# A minibinder interface on the bacterial UPF0303 protein GX458_05360

The binder covered a mixed surface of the bacterial UPF0303 protein GX458_05360, where exposed aromatic and aliphatic side chains lay among charged and polar groups from several helices and loops. Every structure and every verdict on binding below came from computation, not experiment.

Target sequence: MSTILDDLAAEEARLVFSRFDADTAFELGRRLRTEARRRGGAVAIEVAIAGRTLFFAAMPGTTADNAGWIARKRAVVERFEHSSWYMKHLYEMRGTTIVEKSLLPLADYAPFGGAHPIRVRGVGQIGVVTVSGLPQAEDHRLVVDTLAELLVAMPADADADAAEAD

Starting binder, 77 residues: MSDKQKALAELFEEFSDIMSSPGATEDEKKSILKIFVLIMKSAGVPDDILAIAAKGLKGDDEKSKKEALEALKKLGF

Computed backbone of the complex, before any changes:
Amino acid sequence: MSTILDDLAAEEARLVFSRFDADTAFELGRRLRTEARRRGGAVAIEVAIAGRTLFFAAMPGTTADNAGWIARKRAVVERFEHSSWYMKHLYEMRGTTIVEKSLLPLADYAPFGGAHPIRVRGVGQIGVVTVSGLPQAEDHRLVVDTLAELLVAMPADADADAAEAD
Amino acid sequence: MSDKQKALAELFEEFSDIMSSPGATEDEKKSILKIFVLIMKSAGVPDDILAIAAKGLKGDDEKSKKEALEALKKLGF
Repeated sequence: MSTILDDLAAEEARLVFSRFDADTAFELGRRLRTEARRRGGAVAIEVAIAGRTLFFAAMPGTTADNAGWIARKRAVVERFEHSSWYMKHLYEMRGTTIVEKSLLPLADYAPFGGAHPIRVRGVGQIGVVTVSGLPQAEDHRLVVDTLAELLVAMPADADADAAEAD
Repeated sequence: MSDKQKALAELFEEFSDIMSSPGATEDEKKSILKIFVLIMKSAGVPDDILAIAAKGLKGDDEKSKKEALEALKKLGF
């Protein structure tokens, strides 16, 4: 029987790209916006690589304040290299808080679902995708479902074939 | 006011600002409150003062926030 942390770690391990560029970031953001609408929700969306924003969208029904939540959630993923949902469950399982255990202020680091590593095979974590606007579990599920669908749409062998053609 | 009392009051102010965020969902507000309560308990805040502080954090009004800060500032350690 696996724990929620084991399941989330396995989920993260499966969500690894062969490549990830600005066109990939745009497509991820576009898919997130479409899927959030299909689920009847509204989110602010950020795809950031190496601290640079490659995609940002705020759906109707969100506020300017959602950008602050995006930054707080992204900071957790940048610091710990796990999804913000993983970190939420880690602190809860240990009966502690990010303030107490990690000495990080909640104003800057929000271990709440919705932010996830962008990982590239052979490189590691290169960035973070973040949404803000749904309940935490739904923000997390939206992101991971969309990452998984994008991965299926991007065959790894196509990237290798393209590199050889150049 | 002692250093500990100042730290608790500053923490309340920080959490109050975060809690009043229009971008926070109700689910996230529950998590913020849970984190606040756990920290206050760890710091030794008695239950009666904690209840006042939690009410001030949950409230939308300046009166309940002032009451929370006053209770924390009067806390003896």

The target's W69, L106 and F112 formed the hydrophobic centre of the site. The binder met them with helix 1, helix 2 and the connecting loop. Each mutant was built on the baseline, the best design up to that point, and compared with it.

## The two helices and their connecting loop

The first mutation, E14→Q, removed a charge from a helix 1 residue that had no steady contact with the target. It seemed inconsequential for predicted binding and was not kept. The glutamine found no lasting partner either.

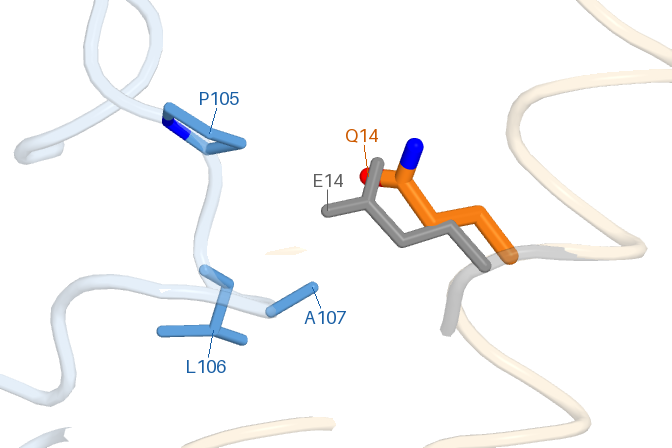
E14→Q near target P105, L106 and A107, with the old side chain gray, the new one orange and target residues blue. In every panel, a dashed line is a polar contact in that particular model; the discussion ignores those that don't recur across predictions.

The next mutant combined P22→S, A24→R, E28→G and I32→A. In the loop, P22 had rested against target D65 and A24 against W69. On helix 2, E28 had formed a salt bridge with target K73, and I32 had touched W69, L106 and F112. These mutations rendered the binder far less sticky in the prediction and were discarded. No reliable pose emerged. Stripping charge and hydrophobic bulk from the centre was a plausible cause, although the loop changes could also have contributed.

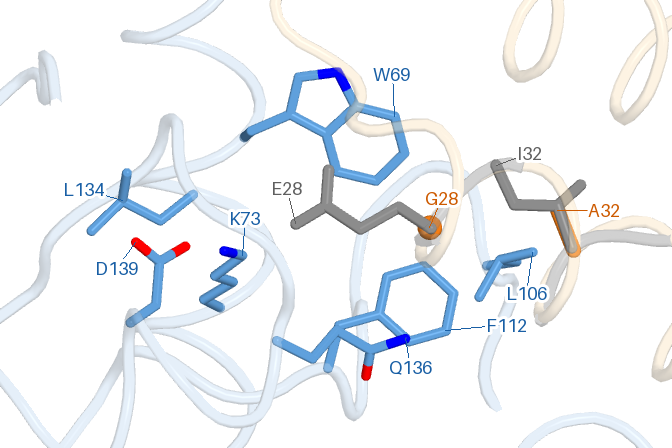
E28→G and I32→A, overlaid on the earlier pose, near target W69, K73, L106 and F112.

E14→Q then returned with G23→A, L38→Q and I39→V. The backbone of loop residue G23 had hydrogen-bonded to target D65 and N66, while on helix 2, L38 had touched target T97 and I39 had touched V99 and E100. With these introduced, the design became a tighter predicted binder and the new baseline. A23 kept the D65 bond and packed against D65 and N66. Q38 hydrogen-bonded to the backbone of target G95 and T96, V39 added T97 to its neighbours, and Q14 remained unengaged. An amide may have suited that exposed backbone better than leucine, but no mutation could be credited alone.

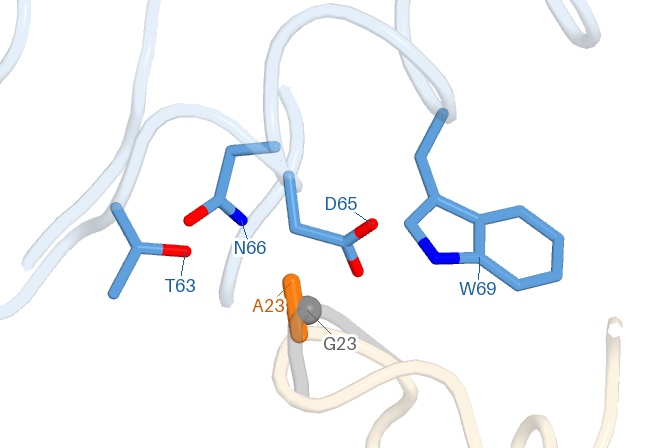
G23→A beside target T63, D65, N66 and W69.

A24→Y placed an aromatic ring where the loop's alanine had touched target W69. On its own, it appeared strongly unfavorable to predicted binding and was dropped. The complex could not be placed with confidence, suggesting that the loop lay too close to the tryptophan to admit a large side chain.

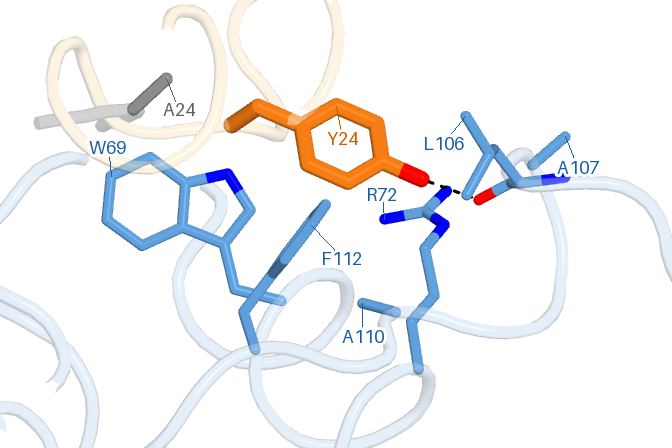
A24→Y near target W69, R72, L106 and F112.

## Helix 2 and its neighbours

F15→L, D27→E, K34→L and Q38→R were tested together. F15, on helix 1, had packed against target L106. Along helix 2, D27 had hydrogen-bonded to target Q136, K34 had paired with E92, and Q38 had bonded to the G95 and T96 backbone. The set left the modelled binder far less sticky and was rejected. No dependable pose was found. Leucine could not supply the salt bridge, and the longer polar side chains may have fitted their partners poorly.

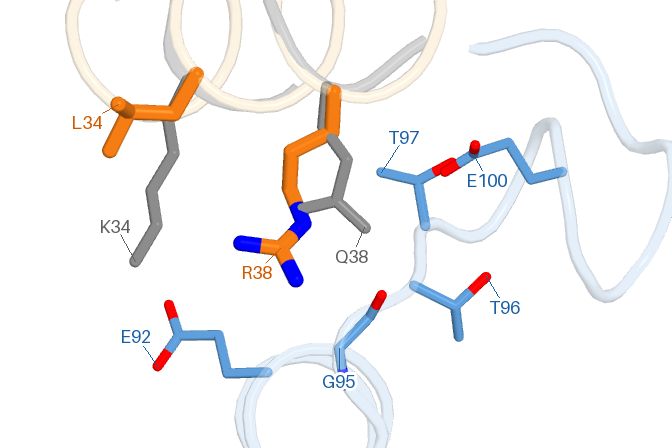
Q38→R and K34→L near target E92, G95, T96 and T97.

S31→K and V39→M lengthened two helix 2 side chains. S31 had touched target F112 and hydrogen-bonded to Q136, while V39 had sat against T97, V99 and E100. Once both were introduced, the design became a much weaker predicted binder, and the baseline stood. Its pose was uncertain, but crowding at either position offered a possible explanation.

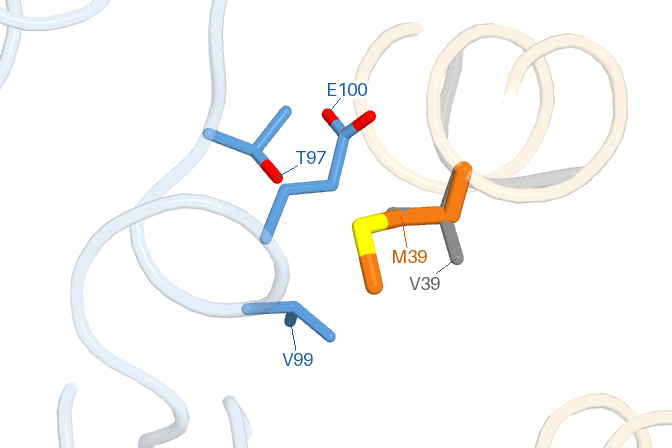
V39→M, overlaid on the earlier pose, near target T97, V99 and E100.

Another mutant carried A23→E, T25→Q, E28→V and V39→A. A23 had lain against target D65 and N66, T25 had only grazed G133, L134 and P135, E28 had paired with K73, and V39 had touched the patch around V99. The combination seemed highly unfavorable to computed binding and was set aside. It gave no trustworthy pose. Placing an acid beside target D65 while removing the partner of K73 may have spoiled the charge match.

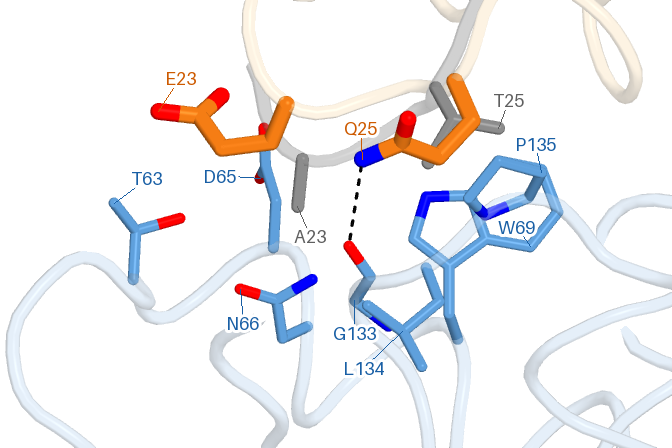
A23→E and T25→Q near target D65, N66, L134 and P135.

## Helix 1 and the loop along target W69 and L106

I18→L altered the branching of a helix 1 side chain that had packed against target W69, L106 and A107. It rendered the binder stickier in the prediction and entered the baseline. Leucine retained those neighbours and also reached target R72, although A23 lost its backbone bond to D65 and V39 lost contact with T97. Branching farther from the backbone probably fitted this hydrophobic patch better, and leucine also generally favors helices.

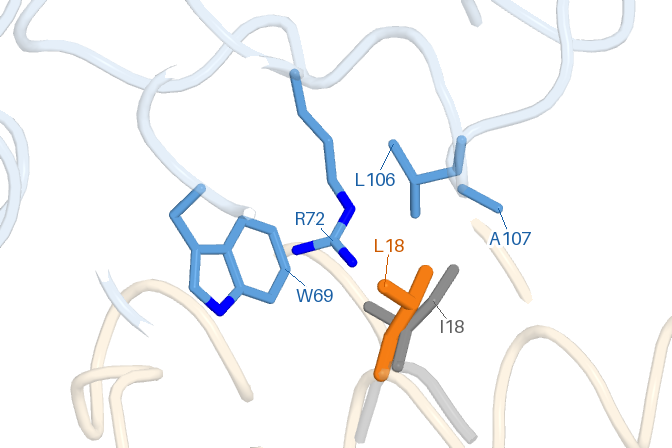
I18→L among target W69, R72, L106 and A107.

A9→I and F15→A followed, both on helix 1. A9 had made no steady target contact, whereas F15 had touched target L106. With the pair in place, the design became a tighter predicted binder and replaced the baseline. Neither new residue engaged the target steadily. Instead, binder L11 packed against L106, Q14 hydrogen-bonded to the L106 backbone, and V39 regained T97, while L18 lost A107 and I32 lost L106. Removing the ring may have let the helix settle differently, though an effect of I9 could not be excluded.

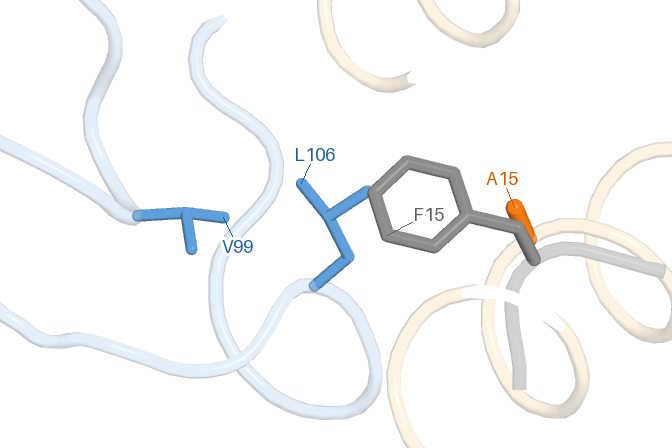
F15→A near target V99 and L106.

Q14→Y and A23→M enlarged residues on helix 1 and the loop. Q14 had bonded to the target L106 backbone and touched A107, and A23 had packed against D65 and N66. Together they appeared markedly unfavorable to predicted binding and were not retained. Y14 kept A107 but lacked the hydrogen bond, and binder L11 lost L106. M23 reached target T63 and restored the backbone bond to D65. The ring may have displaced helix 1, but its effect was not isolated.

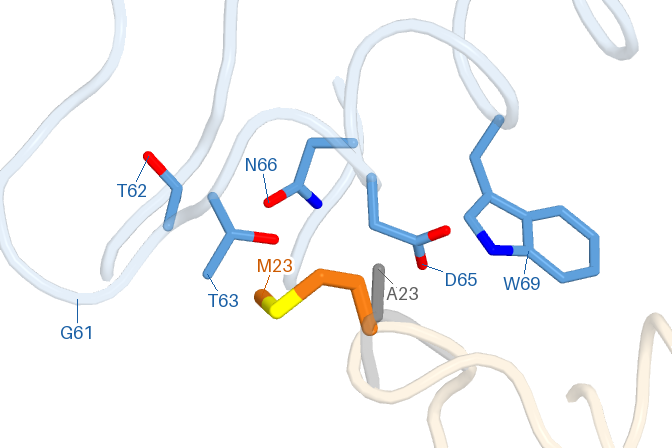
A23→M near target T63, D65, N66 and W69.

Q14→E restored the original acid at the position bonded to the target L106 backbone. It left the modelled binder about as sticky as before, so Q14 stayed. Glutamate still touched A107 but made no such bond, which implied that the bond itself contributed little.

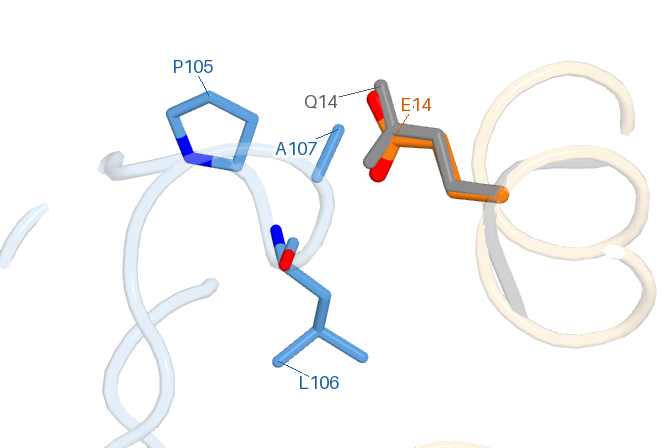
Q14→E beside target P105, L106 and A107.

## The loop and the ends of the site

A23→Q replaced the alanine against target D65 and N66, and S42→N replaced a helix 2 serine hydrogen-bonded to target E100. With both introduced, the design became neither a tighter nor a weaker predicted binder, and the baseline was unchanged. N42 preserved the E100 bond. Q23 gained the same contacts as methionine had, suggesting that this position had room for a longer neutral side chain.

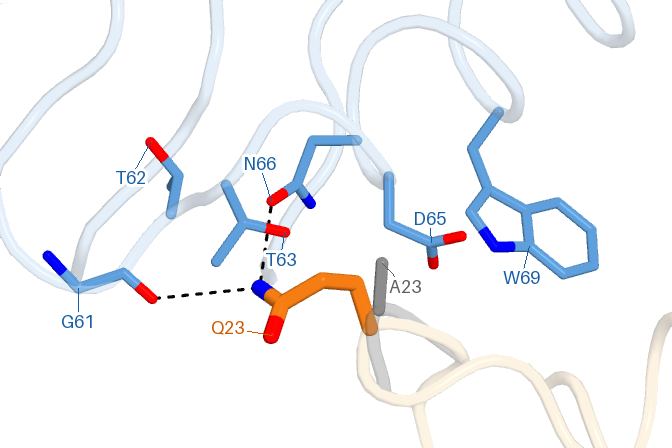
A23→Q near target T63, D65, N66 and W69.

L18→Q and A23→D put polar groups where leucine had touched target W69, R72 and L106 and alanine had touched D65 and N66. The pair seemed severely unfavorable to predicted binding and was abandoned. No credible pose resulted. Lost hydrophobic packing, repulsion from D65, or both could have been responsible.

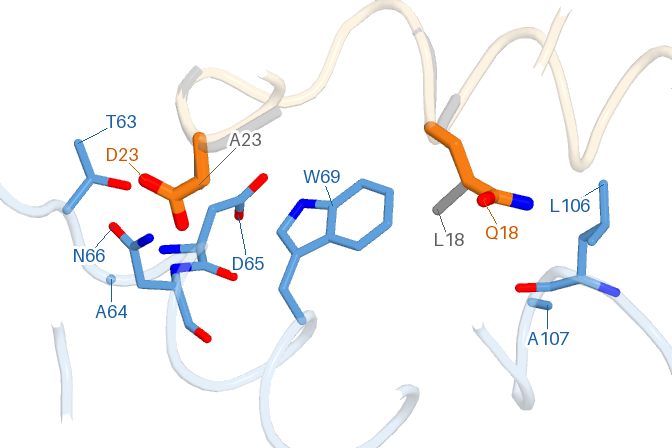
L18→Q and A23→D, overlaid on the earlier pose, near target D65, N66, W69 and L106.

L11→S, A23→K, A24→I and V39→I spanned both helices and the loop. The old residues had touched, respectively, target L106, D65 and N66, W69, and the patch from T97 to E100. The mutations made the modelled binder far less sticky and were not adopted. S11 merely brushed target V99, and I39 lost T97. K23 bonded to the target G61 backbone without forming a salt bridge to D65, and I24 still touched W69. Elsewhere, Q14 lost A107 and T25 lost L134. Weakened helix 1 packing and extra bulk at position 24 were plausible causes.

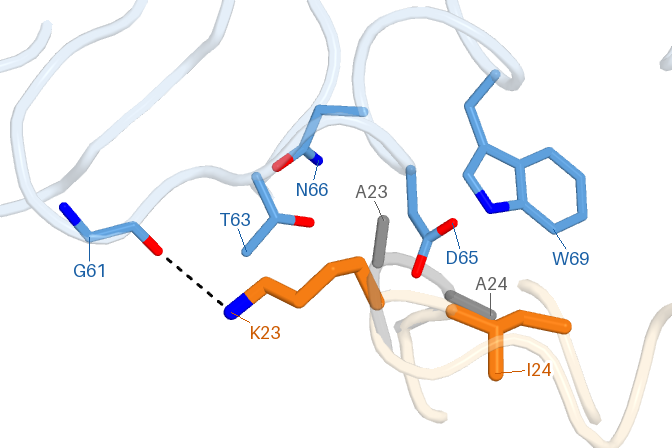
A23→K and A24→I near target G61, D65, N66 and W69.

L18→M, A23→P, K34→H and S42→T were also combined. L18 had packed against target W69, R72 and L106, and A23 against D65 and N66, while K34 had paired with E92 and S42 had bonded to E100. Once these were introduced, the design became a far weaker predicted binder, and they were discarded. M18 and T42 preserved the earlier contacts, but H34 had no steady partner and P23 touched only N66. Binder S21 also lost its hydrogen bonds to D65 and W69. Proline may have distorted the loop, compounding the lost salt bridge.

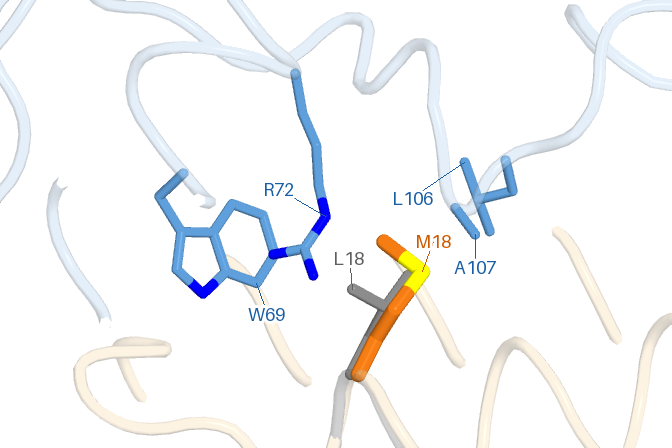
L18→M near target W69, R72, L106 and A107.

## What the target asked of a binder

The best design overall carried A9→I, E14→Q, F15→A, I18→L, G23→A, L38→Q and I39→V. It was predicted to bind far better than the starting design, with a confidently modelled interface.

Final sequence: MSDKQKALIELFEQASDLMSSPAATEDEKKSILKIFVQVMKSAGVPDDILAIAAKGLKGDDEKSKKEALEALKKLGF

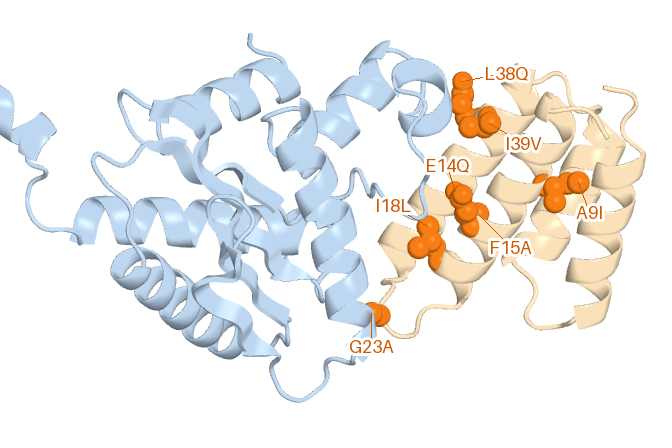
The final complex, with the target pale blue, the binder pale orange and side chains that differ from the start shown as orange spheres.

The predictions favored an aliphatic centre, with binder L11, L18, I32 and I35 covering target W69, L106 and F112. Leucine at 18 was the only gain traced to a single mutation, and position 15 did not need a ring. In the loop, they favored alanine at 24, alanine or glutamine at 23, and an S21 able to bond to target D65 and W69.

Along helix 2, the favored designs kept D27 and a small S31 against target Q136, an acid at 28 for K73, and a lysine at 34 for E92. They placed glutamine at 38 by the G95 backbone, valine at 39 by V99, and a small hydrogen-bond donor at 42 for E100. These preferences rested on retained contacts and combined mutations, so they were less certain.

The clearest thing to avoid was bulk at 24, as tyrosine showed. More tentatively, the predictions disfavored charge or proline at 23, a ring at 14, long side chains at 31 or 39, polar replacements in the hydrophobic centre, and loss of either salt bridge.